# Mutations at the interface of a nanobody with a PSP1 C-terminal domain-containing protein

## Sequences and site

Target, a PSP1 C-terminal domain-containing protein from Planctomycetota: MTPEMYLVRYGTVPEVARCRSDSGEPYGRGTAVVVQTHRGLQCGTVLERVRPTGDETEFRILRVATEADRTALEQGRQRAEAEFSRWQERIAEWNLHLELIDVEWTLDGAKQILYVLTERGPESTQLALQAAAAGLGLIEVQPVSAEGVIPTRGGGCGSGGCGCGH

Starting binder, a nanobody (VHH) of 116 residues: QVQLQESGGGLVQAGGSLRLSCVASGRSISLDIMVWFRQAPGKERKFVAAILDGITLYAESVKGRFTISRDNAKNTVHLQMNSLKPEDTAVYYCHSLSYPENEEYWGKGTQVTVSS

Backbone model:
Amino acid sequence: MTPEMYLVRYGTVPEVARCRSDSGEPYGRGTAVVVQTHRGLQCGTVLERVRPTGDETEFRILRVATEADRTALEQGRQRAEAEFSRWQERIAEWNLHLELIDVEWTLDGAKQILYVLTERGPESTQLALQAAAAGLGLIEVQPVSAEGVIPTRGGGCGSGGCGCGH
Amino acid sequence: QVQLQESGGGLVQAGGSLRLSCVASGRSISLDIMVWFRQAPGKERKFVAAILDGITLYAESVKGRFTISRDNAKNTVHLQMNSLKPEDTAVYYCHSLSYPENEEYWGKGTQVTVSS
């Protein structure tokens, strides 16, 4: 069976990626879906069906977002909003020269994503290390520039043209 | 199943050196945050050193004396401990924060004893 391929806009500081669906279920434009990304579970919106490329670095659509998924997303958004100032304080206390733009929880609540304004440099990695040292667990630090999300570790893209390391 | 195994601990006199190793099996740790913690008897576990992507972080009490390093080809993390002091006496634990699975793994620990 040939998998269906979609462009999906996902995340709080949004990105677009190719997402595979193995279910054979067609998804219309605007459908809310749950996507397995390099960060974990994130919600997204289907933009368009596209041709399969055979690129094995593509993300996967797990399901149409359920009412439980929508509730979890809203709870995560409220947690992130409540925690924003505290993260700004930690960044200042750790003397890190980066600016926090936004916080997002993965849909299962297992991991925080911190979107930070920076060009490039060690400070994003230092933030993750400081959080680990403080016993705050794994956080995902996502650098952002004026042009959008800056690719980081582990995020391989096998085909050309998309910009996330393809 | 994932396992972390520490080695290299032992008894050493103050001013001496030890090199700890933590070997991982069951998965690659190349993308993980790798951390050393230590715990003295009756005390809370304390951060020692961490490494991700070649960037390191040290507790102030060990800075300049300890060096963390990673060998991804051998799936191993090291802690070189120089100029050891009696207050460095503790069980040293290797810890990984897995990427992207977001799982935490702990080794069983290795005893380091520094005599005066």

The site comprised a helical face of the target, from T125 to A133, and an adjoining loop and strand, from G137 to E140. The target's loop residues H38, R39, G40, K111 and R153 bordered it. All structures and binding effects were predicted by computation, and none was measured. Residues were numbered sequentially along each chain, not by an antibody scheme.

In the starting model, the binder's CDR2 residues L52, I55 and L57 gathered around target L129, while I33 of CDR1 and F47 of the framework covered alanines of the same helix. CDR3 reached the loops and strand through L97, Y99 and N102. Each mutant was made from, and compared with, the best design at that point, called the baseline.

## The strand and the helical face

For this binder, Y99F in CDR3 was predicted to hinder binding. Y99 had formed a hydrogen bond with target E140 and rested against both E140 and R153. Phenylalanine, which lacks the hydroxyl, kept only the packing on E140, and binder L97 lost its contact with target G137. The ring may have needed its polar tip to sit well in this arrangement. The starting design remained the baseline.

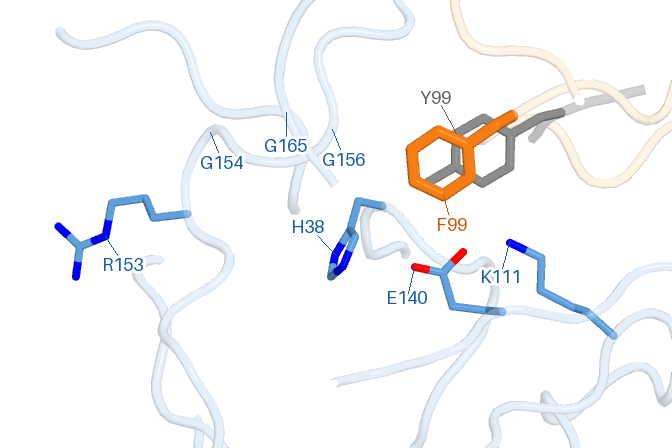
Y99F with target residues including K111, E140 and R153, the old side chain in gray, the new one in orange and the target's residues in blue. Dashes in these pictures mark polar contacts in a single prediction; the text follows the consensus of the predictions, so the two can differ.

With V35R in CDR1, the baseline was by far the better predicted binder. V35 had only grazed target A132, and the mutant could not be placed on the target with confidence. A long, charged side chain probably had no room beside this nonpolar part of the helix, although there was no reliable structure to confirm it. Valine was retained.

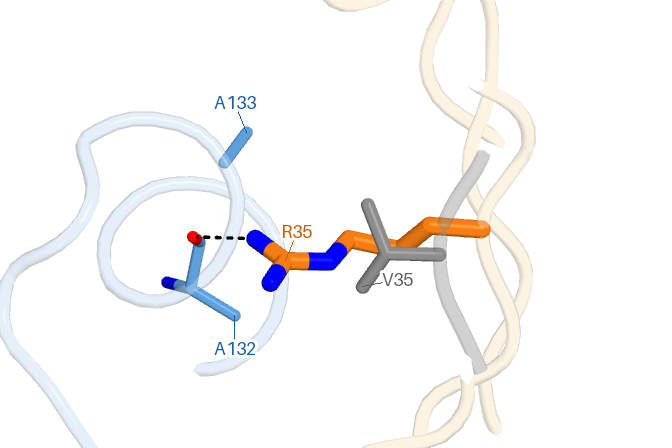
V35R with target residues A132 and A133.

The CDR2 mutation L57I was computed to be neutral for binding. Isoleucine lay against target L129 and Q130 just as leucine had, consistent with their equal size and similar hydrophobicity. Elsewhere, binder Y99 lost its contact with target R153 at no evident cost. The mutation was not carried forward.

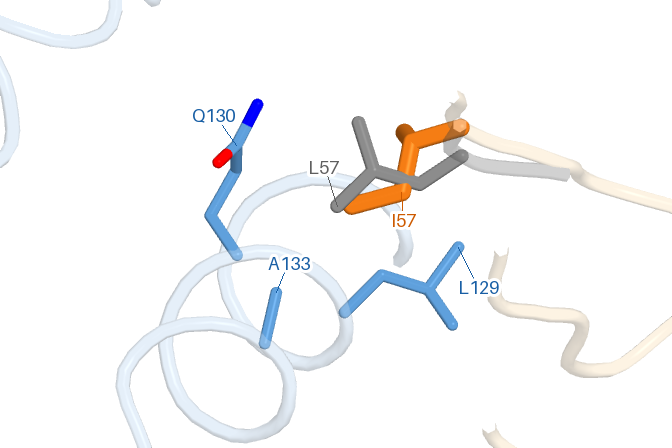
L57I with target residues L129, Q130 and A133.

The predicted affinity of the A50P mutant was far lower than the baseline's. A50, in CDR2, had made only marginal contact with target L129, and no dependable binding mode emerged with proline. Proline restricts the backbone and removes an amide hydrogen, so it may have distorted the segment that presented binder L52, I55 and L57 to the helix. Alanine was kept.

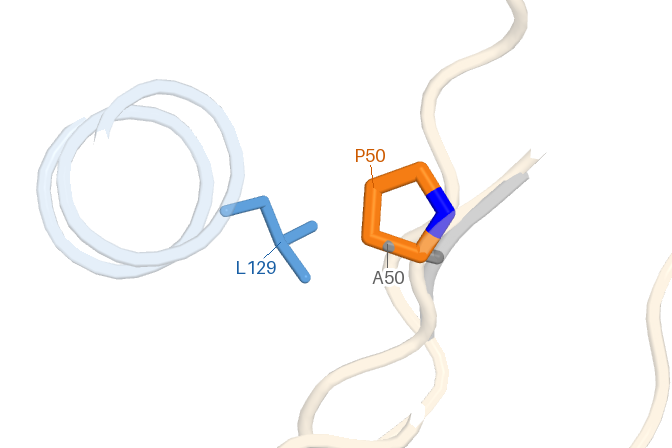
A50P, laid onto the earlier design's pose, with target residue L129.

## The CDR loops and the rim of the site

In CDR3, P100R helped predicted binding. Proline had lightly touched target H38 and K111, and arginine only brushed H38, so the new side chain's own contacts did not explain the gain. Nearby, binder N102 gained a hydrogen bond to target K111 while losing its bond to the A110 backbone and its packing on L138. Binder Y99 also parted from target R153. Removing the proline may have let the loop settle differently. The P100R mutant became the baseline.

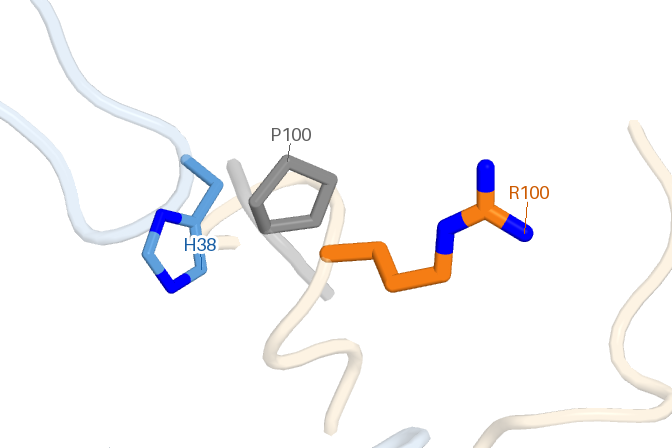
P100R with target residue H38.

When L57S was introduced into CDR2, the new baseline remained the better predicted binder. Leucine had covered target L129 and Q130, whereas serine scarcely reached Q130. The small, polar side chain presumably left that part of the helix exposed, and the mutation was dropped.

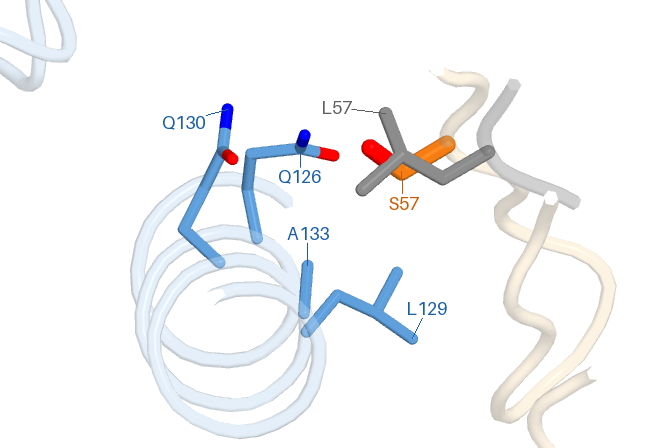
L57S with target residues Q126, L129, Q130 and A133.

L31D, in CDR1, was neutral for modelled binding. Neither leucine nor aspartate made a persistent contact with the target, which probably explained why a change from hydrophobic to acidic was tolerated. The baseline was unchanged.

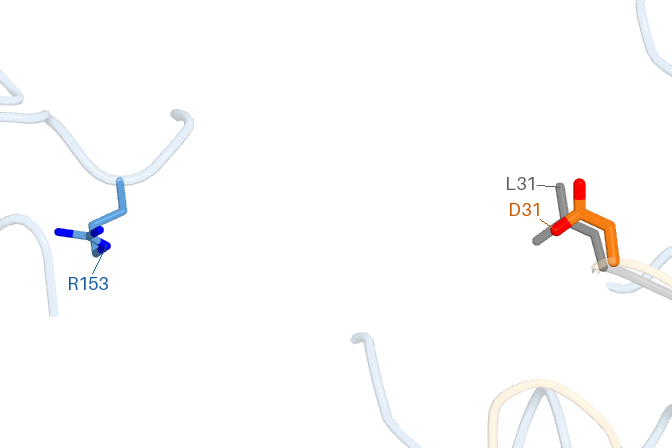
L31D with target residue R153.

The S98L mutant had a lower predicted affinity than the baseline. S98, in CDR3, had been in slight contact with target L138, and leucine found no lasting partner on the target. So small a change in contacts did not account for the result, though the added bulk may have disturbed the loop between binder L97 and Y99. Serine stayed.

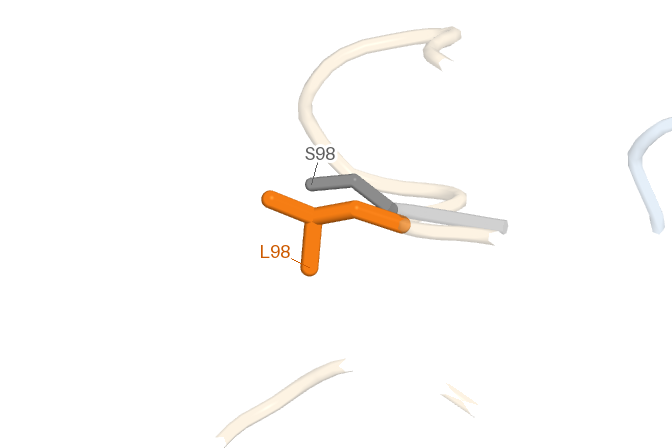
S98L, with no target residue close enough to be drawn.

For this binder, I55M in CDR2 made little difference to predicted binding. Methionine preserved the contacts of isoleucine with target P122, T125 and L129, and also reached Q126. Any benefit from the wider reach may have been offset by the cost of ordering a more flexible side chain. The mutation was not adopted.

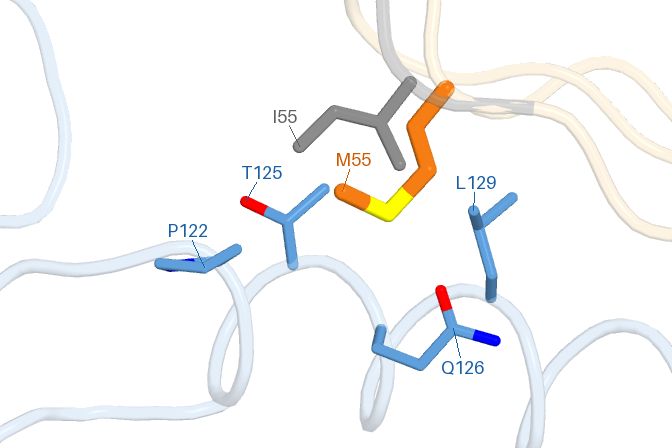
I55M with target residues P122, T125, Q126 and L129.

With R100L in CDR3, the mutant roughly matched the baseline as a predicted binder. The glancing contact of arginine with target H38 disappeared, and leucine made no consistent contact in its place. This suggested that the earlier gain at position 100 owed more to the loss of proline than to a positive charge. R100 was retained.

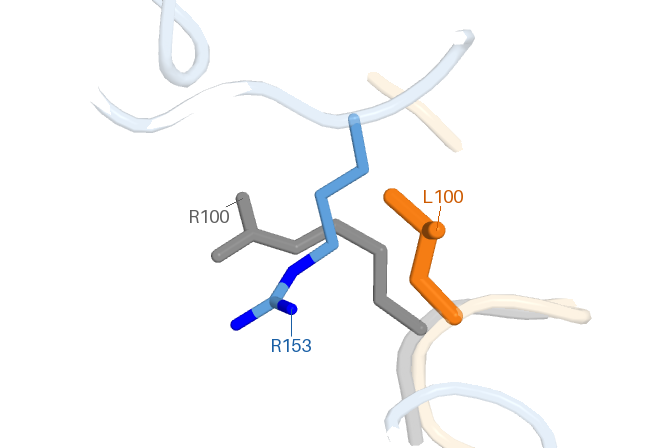
R100L with target residue R153.

E103I, further along CDR3, was computed to be neutral for binding. Both side chains only skimmed target L138. Binder N102 gained a hydrogen bond to the backbone of target R39, and binder E104 came to rest on target G137 and L138. These added contacts brought no clear advantage, and the mutation was left out.

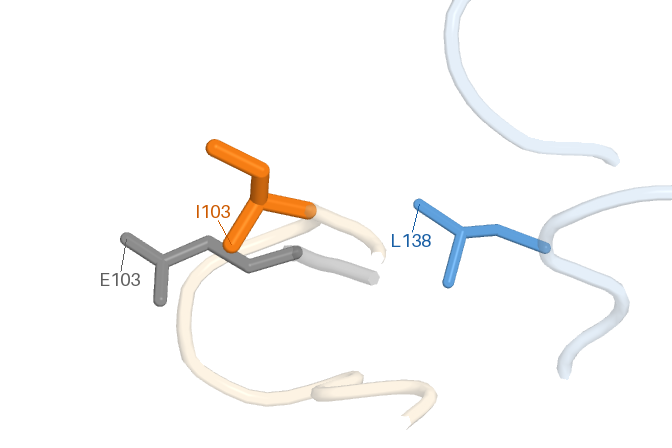
E103I with target residue L138.

## CDR2 on the helix and CDR3 beside target K111

The modelled affinity of the I51S mutant was about the same as the baseline's. Either residue at this CDR2 position made only faint contact with target L129, although binder L97 lost its packing on target A132 in the mutant. The side chain at position 51 appeared to contribute little to the interface. Isoleucine was kept.

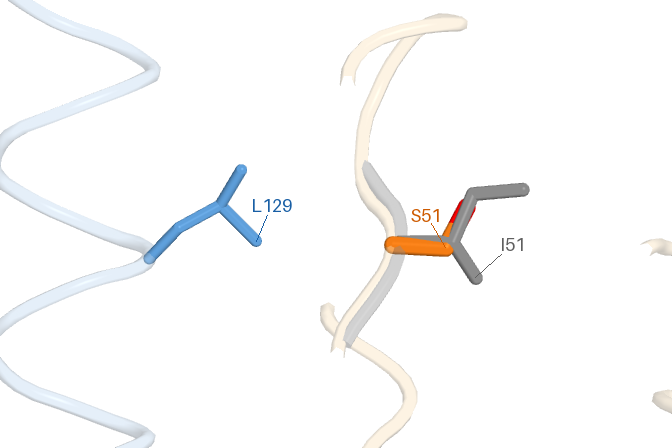
I51S with target residue L129.

At the next CDR2 position, L52K was predicted neither to help nor to hinder binding. Lysine lay against target T125 and L129, as leucine had. Its methylene groups could plausibly supply a similar nonpolar surface while its charged end remained in solvent. The baseline stood.

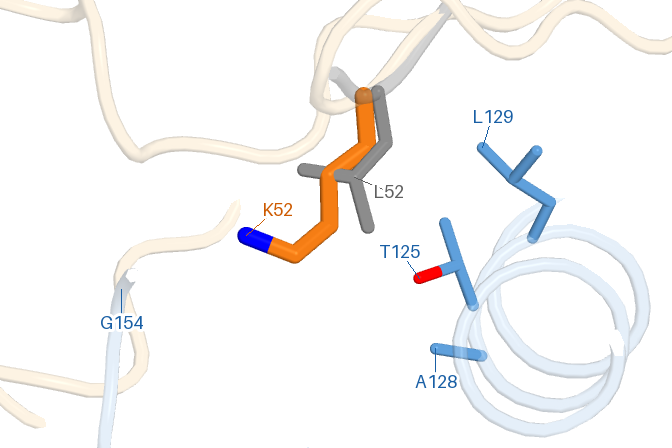
L52K with target residues including T125, A128 and L129.

Making N102Q in CDR3 gave a predicted binder on a par with the baseline. Asparagine had formed a hydrogen bond with target K111, whereas the longer glutamine made only light contacts with target R39, G40, T106, D108, A110, K111 and L138. Binder L97 again lost its packing on target A132. The hydrogen bond was apparently dispensable, or else the diffuse contacts made up for it. N102 remained.

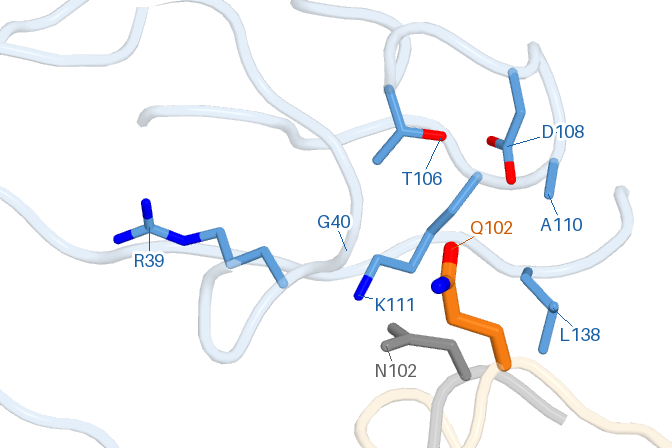
N102Q with target residues including R39, A110, K111 and L138.

L57T, in CDR2, was predicted to destabilize binding. Threonine formed a hydrogen bond with target Q130 but gave up the packing of leucine against L129 and Q130. The polar bond seemed a poor exchange for buried nonpolar surface on this helix, and the mutation was discarded.

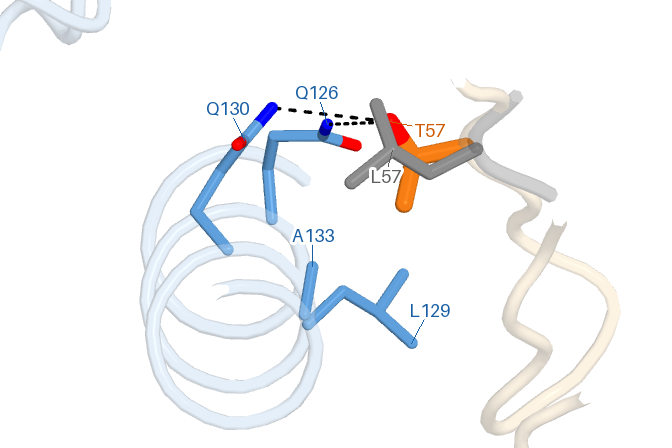
L57T with target residues Q126, L129, Q130 and A133.

The computed affinity of the L57V mutant was also below the baseline's. Valine still leaned on target L129 but no longer on Q130. Taken with the isoleucine, serine and threonine mutants, this implied that position 57 needed enough nonpolar bulk to span both residues, and that hydrophobicity alone was insufficient. Leucine was retained.

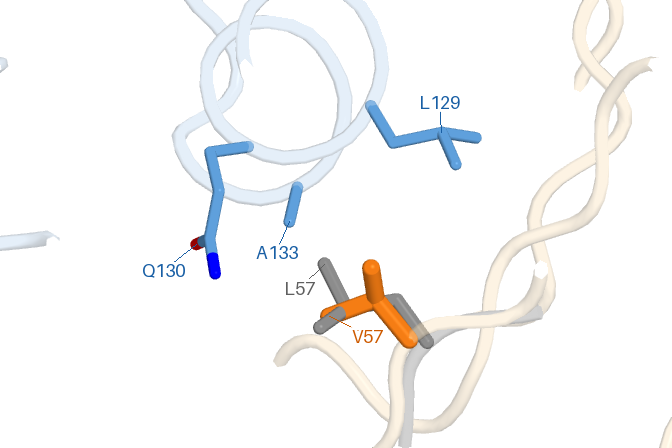
L57V with target residues L129, Q130 and A133.

## CDR3 along the strand

For this binder, Y99H was neutral in predicted binding. In the baseline carrying P100R, the contacts of Y99 differed from those in the starting design. It lay along target L138, I139 and E140, with a backbone hydrogen bond to K111 and a hydrogen bond to the backbone of I139. Histidine, likewise a ring capable of hydrogen bonding, preserved these interactions and added packing on K111. It appeared to be a close substitute and was not carried forward.

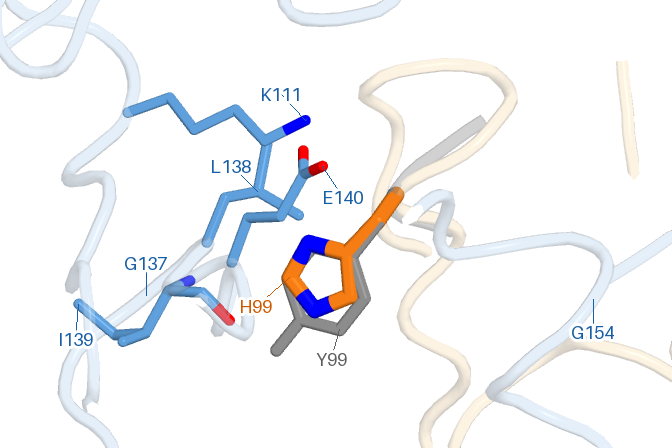
Y99H with target residues including K111, L138, I139 and E140.

With Y99L, the mutant outperformed the baseline as a predicted binder. Leucine kept the backbone hydrogen bond to target K111 and the packing along L138, I139 and E140, but lost the bond to the I139 backbone. Binder N102 gained a hydrogen bond to the backbone of target R39 and packing on K111, while binder L97 lost contact with target A132. A compact aliphatic side chain may have fitted the strand better than a ring and let the loop settle closer. Shape was a likelier cause than hydrophobicity alone, since phenylalanine had fared worse than tyrosine, albeit with P100 still present. Y99L was adopted.

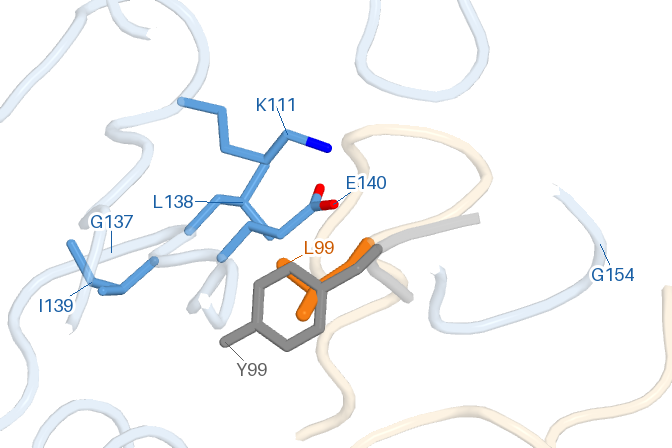
Y99L with target residues including K111, L138, I139 and E140.

## The whole interface

The best design overall carried Y99L/P100R. Its predicted binding was far better than that of the starting design, and its interface was modelled with confidence.

Final sequence: QVQLQESGGGLVQAGGSLRLSCVASGRSISLDIMVWFRQAPGKERKFVAAILDGITLYAESVKGRFTISRDNAKNTVHLQMNSLKPEDTAVYYCHSLSLRENEEYWGKGTQVTVSS

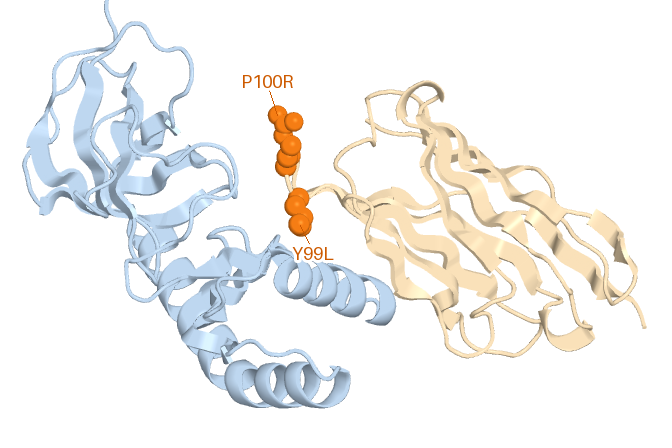
The final complex, with the target in pale blue, the binder in pale orange and the side chains changed by Y99L/P100R as orange spheres.

On the target's helix, the predictions favored nonpolar cover. Binder L52, I55 and L57 surrounded target L129, while binder I33 and F47, which were not varied, covered target A132 and A133. Position 57 did best with leucine or isoleucine, large enough to reach both L129 and Q130. Position 52 accepted lysine and position 55 methionine, each of which preserved the packing.

Along the target's L138 to E140, the interface was carried by binder L97 and L99, with N102 bonding to target R39 and K111 nearby. The predictions favored leucine over a ring at position 99, tolerated glutamine at 102, and preferred arginine or leucine to proline at 100. A positive charge at 100 appeared unnecessary, and in the final model R100 lay close to the like charge of target R153.

The changes predicted to be worth avoiding were smaller side chains at 57, whether polar or not, leucine in place of S98, phenylalanine at 99 in the starting loop and, above all, arginine at 35 or proline at 50. Positions 35, 50 and 98 made very little contact with the target, yet at each the predictions favored the small original residue.